User: The target is a DUF7344 domain-containing protein from Halogeometricum.

Target sequence: MDGNSEQFRLLSQRRRLVVLSVLRERDEPTTLDELATEVGVRELDVPREELTDEQRNRILFSFHHVHIPKLIDADLVEYASSDEESVRLTDEMESVERILDIVFDD

Starting binder: SYVEKFIKILEEIKKLLKKLGKLSQAESLIDELIEAAKNVEKDAEKFEKKYEKVAKGLEKFPDDEELEKLEEQLADAAFDILMQFKRRKAAQ

A model of the two together, with the target as the first chain:
């Protein structure tokens, strides 16, 4: 428990970059539940089936209260549904793609 | 305890906002959340709603590396409090 909480805290800034990478790769509206799963798999480097509900829900909680609001305020992400349960990248893709190419690829 | 950790993080946020000249914008909401955290056993729904208000208020401040770390720590502590409450209710 404590080790997982510390690990998530240390990766918080990178979490936003991982979110953008996932959305870029999917290139479609993505639910926050699925996004939390994909982010958890990548951050913890575990098989999808080893990601616990608590680990996923902790990530989802931080999406709702910290990371998604900041990405929306930066005009990089927008809600894709009226219930605010799905998101997608905005048309401001140029800055995102350059950052992601530097961090995750070329 | 999770509540004591949560309150300590809020006090650190208040210190940082004072240093940034922004405390007056959020102090009342933060103080209300501190009180709600002290009473979470009586009213977890009020605690959660007050946390949501503070979290939304904090998103409006400029990006500051120290503040972002505290926001994430606060979210983790809030999650721990709410999960502890849920686990105790499920065990009854």

Expert: All structures here are modeled, so every effect on binding is a prediction rather than a measurement.

User: What happens with Asp76→Glu and Asp80→Val, both in the binder's fourth helix?

Expert: This design scores far below the starting binder, which remains the baseline. Both aspartates form salt bridges with the target's Arg58, and once they are replaced, no reliable bound arrangement emerges. Glutamate holds its charge farther out and valine has none, so disrupted pairing with that arginine is a likely cause, though the two effects cannot be separated.

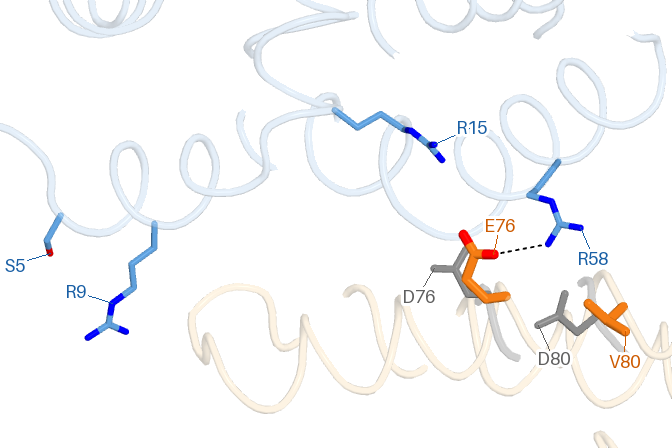
Asp76→Glu and Asp80→Val, with old side chains in gray, new ones in orange, and target residues, including Arg15 and Arg58, in blue. Each close-up shows one of several predicted models, with close polar atoms joined by dashes; the description keeps to bonds found in a majority of the models.

User: How about Ala55→Leu in helix 3, together with Glu72→Asp in helix 4?

Expert: Predicted affinity is about the same, so neither is kept. Leucine rests against the target's His65, which alanine only grazes. The shorter aspartate keeps the hydrogen bond to target His67 but loses the salt bridge to Arg15 and the contact with Ser12. Elsewhere, binder Asp63 meets target Arg9, and binder Glu68 pairs with target Lys70. The gains and losses may cancel.

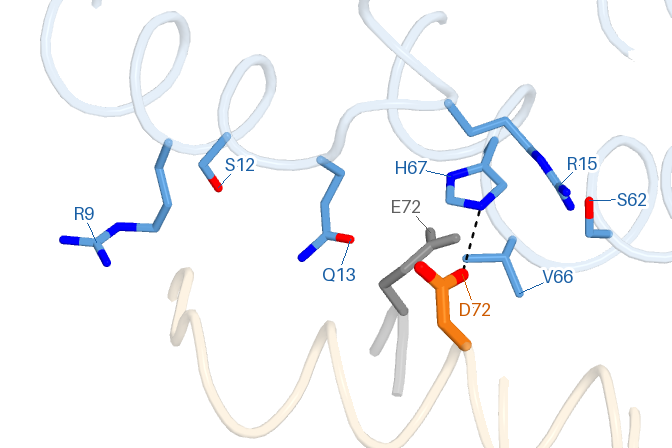
Glu72→Asp among target residues including Ser12, Arg15 and His67.

User: What does Phe79→Thr do?

Expert: It comes out far behind in the prediction. From helix 4, the phenylalanine ring lies against the target's Glu54, Asn57, Arg58 and Phe61. With threonine, the binder cannot be placed with confidence. A small polar side chain probably cannot cover this broad patch, and Phe79 stays.

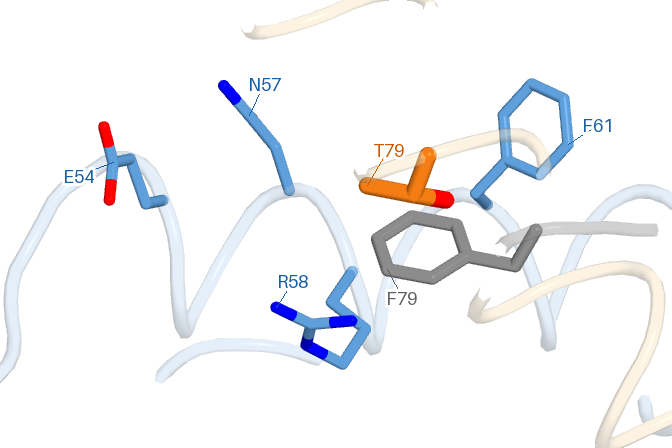
Phe79→Thr with target Glu54, Asn57, Arg58 and Phe61.

User: And Glu52→Thr, in helix 3?

Expert: This mutation is expected to enhance affinity, and it joins the baseline. Both side chains lean on the target's His65, so the contacts do not explain the gain. A compact, uncharged residue may simply sit more comfortably beside that ring.

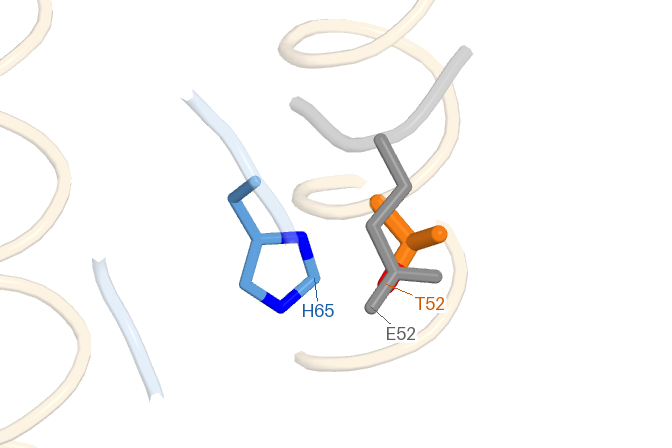
Glu52→Thr beside target His65.

User: What about combining Ala75→Leu and Leu82→Phe in helix 4?

Expert: Predicted affinity is much lower than for the new baseline, and the pair is dropped. Both positions still touch the target's Phe61, and Leu75 also reaches target Ser62, but the binder shifts. Its Tyr51 loses target Phe61, its Glu68 no longer rests on target Lys70, and its Glu59 moves away from target Asp73. The combined bulk seems to crowd an already close fit.

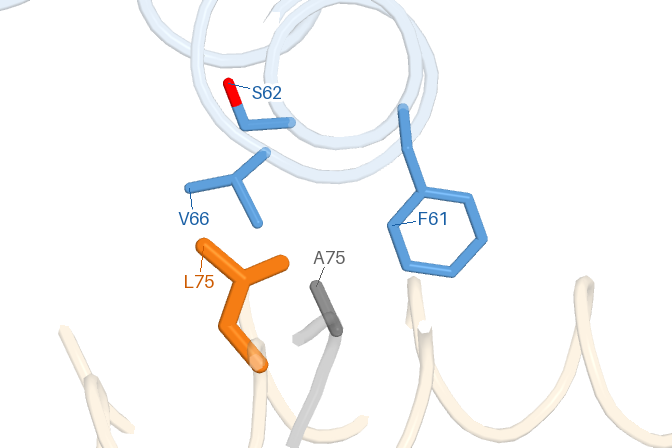
Ala75→Leu with target Phe61, Ser62 and Val66.

User: How does Asp76→Trp fare?

Expert: It scores far below the baseline. Aspartate lies against the target's Arg58 and pairs with its charge, whereas the tryptophan design has no dependable modeled complex. A large neutral ring cannot form that salt bridge and may not fit. Together with the earlier design containing glutamate here, this suggests a preference for a short acid.

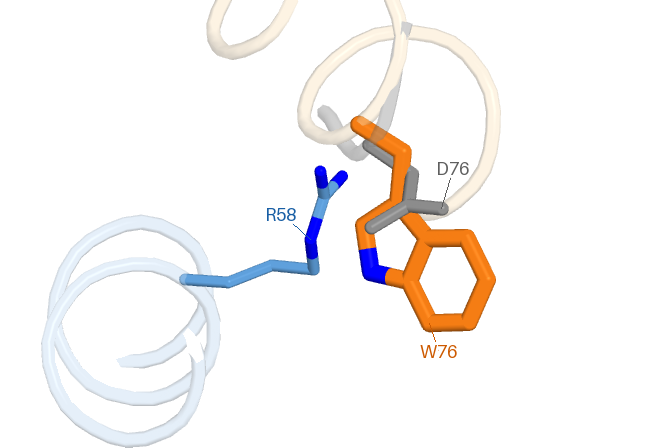
Asp76→Trp next to target Arg58.

User: What is the effect of Tyr51→Ile in helix 3?

Expert: It is expected to hurt binding, so tyrosine stays. Isoleucine touches the same target residues, Phe61 and His65, and the loss cannot be traced to a missing partner. Possibly a flat aromatic ring fits those two rings better than a branched aliphatic chain does.

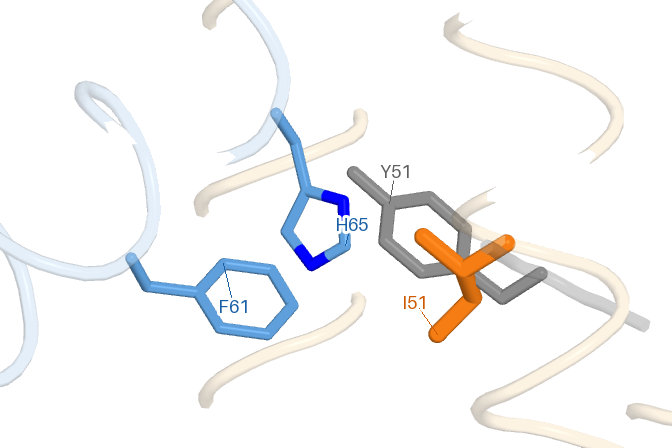
Tyr51→Ile with target Phe61 and His65.

User: And Ala55→Met with Ala91→Lys?

Expert: The pair comes out behind in the prediction and is set aside. Methionine makes fuller contact with the target's His65 than alanine does. Position 91, at the end of helix 4, has no consistent target contact with either side chain. That makes methionine the more natural suspect, but this design does not isolate it.

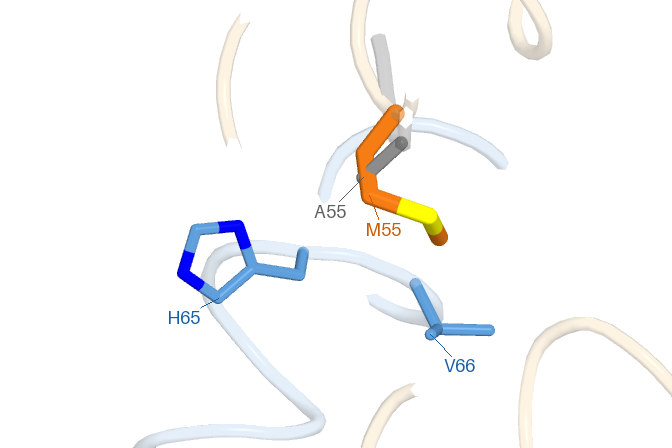
Ala55→Met near target His65 and Val66.

User: What does Glu72→Tyr give?

Expert: Predicted affinity is lower, leaving the baseline unchanged. Glutamate forms a salt bridge with the target's Arg15 and a hydrogen bond with its His67. Tyrosine touches both, adds target Ser62 and hydrogen-bonds to Arg15, but gives up the charge pairing and the His67 hydrogen bond. The long ring apparently does not repay those losses.

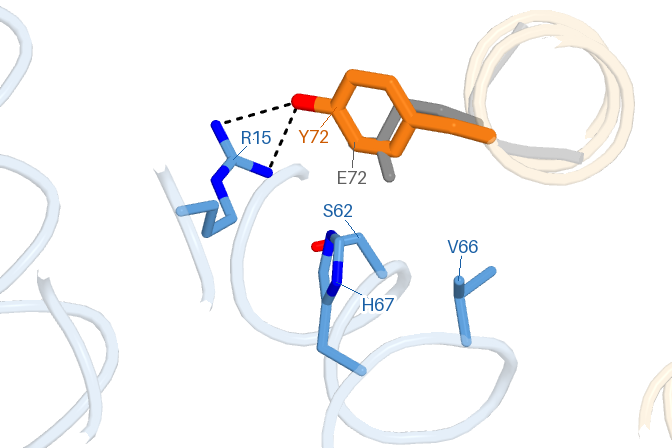
Glu72→Tyr with target Arg15, Ser62, Val66 and His67.

User: How does Tyr51→Gln compare?

Expert: It scores below the baseline. Glutamine loses the target's Phe61 and only brushes its His65. That histidine also loses contact with binder Thr52 and meets binder Ala55 instead. Since neither a polar nor an aliphatic replacement matches tyrosine, the aromatic ring probably matters here.

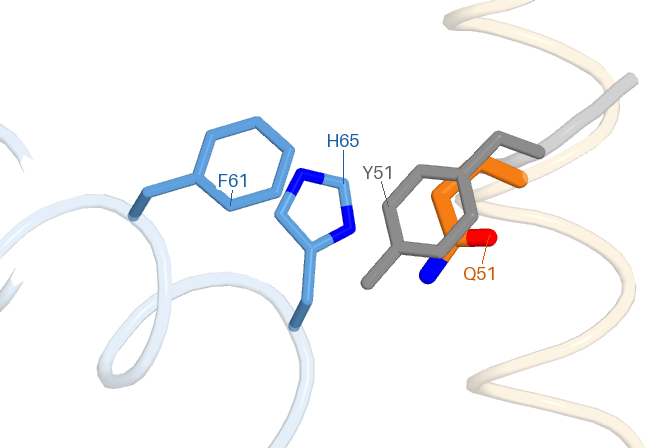
Tyr51→Gln beside target Phe61 and His65.

User: What about Ala55→Ile on its own?

Expert: It is expected to reduce affinity, and alanine is retained. Like leucine and methionine, isoleucine turns a glancing touch on the target's His65 into fuller packing, yet none of those designs comes out ahead. Extra bulk here seems to offer little, perhaps because the histidine already has close neighbors in binder Tyr51 and Thr52.

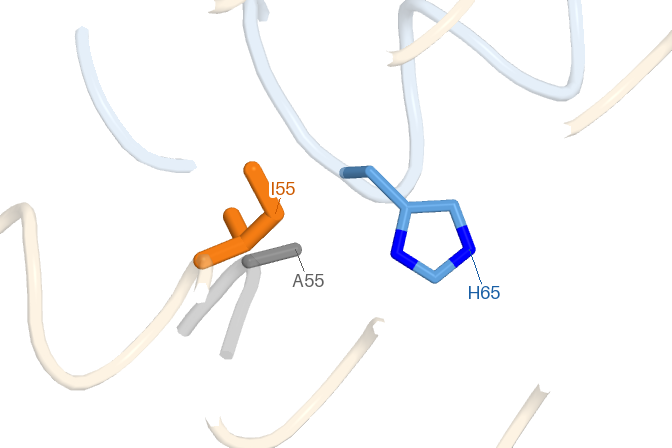
Ala55→Ile next to target His65.

User: And Asp80→Glu?

Expert: This design falls behind in the prediction, so Asp80 stays. The salt bridge to the target's Arg58 survives, but the longer side chain brings its negative charge close to target Glu54. Repulsion is the likely cost, showing how a single extra methylene can matter when opposite charges sit side by side on the target.

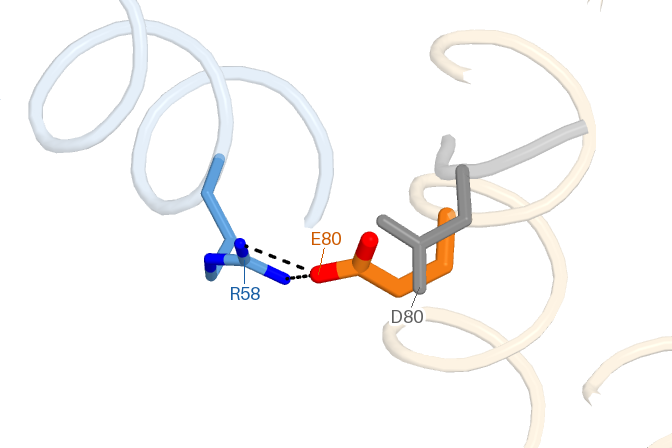
Asp80→Glu with target Arg58.

User: What happens with Glu59→Asn in helix 3 plus Glu72→Ile?

Expert: Predicted affinity is higher, and both mutations enter the baseline alongside Thr52. Asparagine removes a negative charge near the target's Asp73 and hydrogen-bonds to target Lys70 and the backbone of target His65. Isoleucine gives up the salt bridge to target Arg15 and the hydrogen bond to His67, nestling against the target's Gln13 and His67 instead. Relieved repulsion, new hydrogen bonds and compact nonpolar packing could each contribute, but neither mutation can be credited alone.

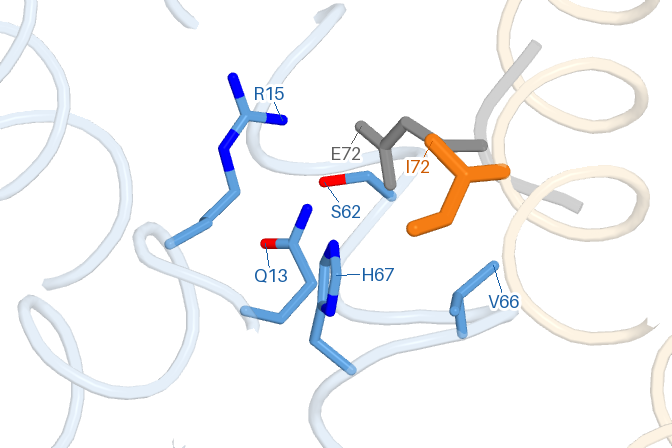
Glu72→Ile among target residues including Gln13, Arg15 and His67.

User: How does Glu68→Gln, in helix 4, turn out?

Expert: It scores about level with the updated baseline and is not adopted. Glutamate forms a salt bridge with the target's Arg16 and lies against its Lys70. Glutamine instead hydrogen-bonds to Arg16 and to the backbone of target Arg9, which may make up for the lost charge.

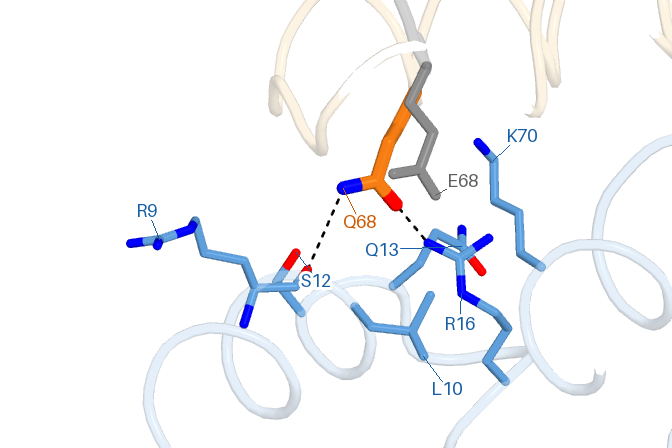
Glu68→Gln with target residues including Arg9, Arg16 and Lys70.

User: And Glu68→Asp?

Expert: This mutation is expected to help binding, and it is carried forward. Aspartate forms salt bridges with both Arg16 and Lys70 of the target, where the baseline's glutamate pairs only with Arg16. Binder Asn59 loses its hydrogen bond to that lysine. The shorter acid seems better placed between the two positive charges, enough to outweigh the loss.

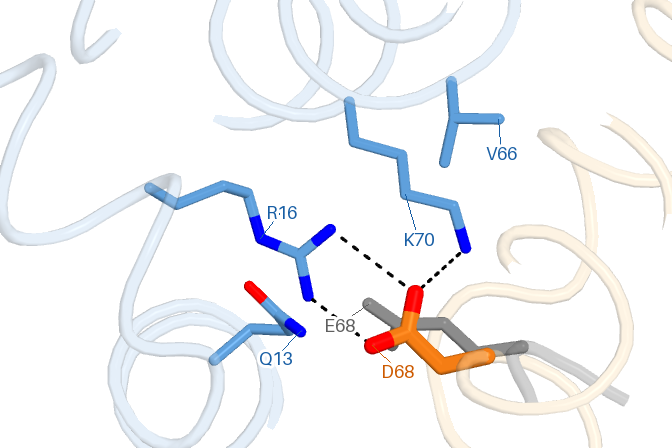
Glu68→Asp with target Gln13, Arg16, Val66 and Lys70.

User: What about Asp63→Glu, in the loop before helix 4, with Arg87→Asp near that helix's far end?

Expert: The prediction is essentially unchanged, and the baseline stands. Asp63 hardly reaches the target's Arg9, while glutamate contacts target Arg9 and Leu10 and forms a salt bridge with Lys70. Meanwhile, binder position 87 loses its salt bridge to target Glu54, and binder Asp80 now lies near that same acid. A gain in the loop may be offsetting a loss along the helix.

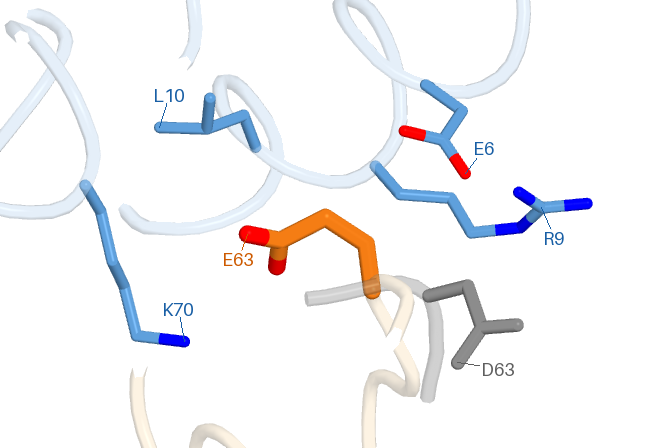
Asp63→Glu with target Glu6, Arg9, Leu10 and Lys70.

User: What does Asp64→Val do in the same loop?

Expert: It comes out roughly even in the prediction and is not kept. Aspartate has no lasting contact with the target, and valine only skims target Arg9. This position is probably too peripheral for the swap to matter much.

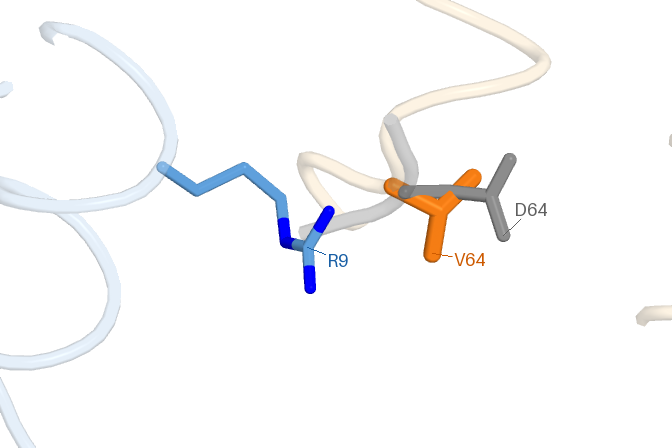
Asp64→Val near target Arg9.

User: Which design ranks highest overall?

Expert: The one carrying Glu52→Thr, Glu59→Asn, Glu68→Asp and Glu72→Ile. It scores far above the starting binder, and its interface is predicted with confidence.

Its sequence is: SYVEKFIKILEEIKKLLKKLGKLSQAESLIDELIEAAKNVEKDAEKFEKKYTKVAKGLNKFPDDEELDKLEIQLADAAFDILMQFKRRKAAQ

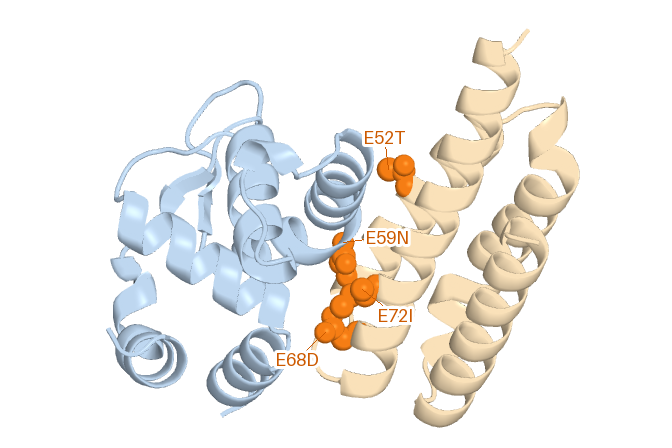
The whole final complex, with the target in pale blue, the binder in pale orange and the side chains that differ from the start as orange spheres.

User: What does this target want from a binder?

Expert: The predictions favor a close nonpolar fit around the target's Phe61 and His65. On the binder, that means aromatic rings at Phe79 and Tyr51, with Ala75, Ala78 and Leu82 lining the target phenylalanine, and compact Thr52 and small Ala55 beside the histidine.

Around this core, they favor short acids facing the target's positive charges: binder Asp76 and Asp80 at target Arg58, and binder Asp68 between target Arg16 and Lys70. Neutral Asn59 and nonpolar Ile72 on the binder are favored as a pair. The final model also has salt bridges from binder Lys60, Glu71 and Arg87 to target Asp73, Lys70 and Glu54, respectively, though none is tested alone.

The predictions argue against swapping the binder's two aromatic anchors for smaller residues, enlarging positions 75 and 82 together, placing large rings at 72 or 76, or extending the acid at 80 toward target Glu54. Added bulk at 55 brings no predicted benefit either. Overall, they favor matching side-chain length and charge to each site over simply adding contact.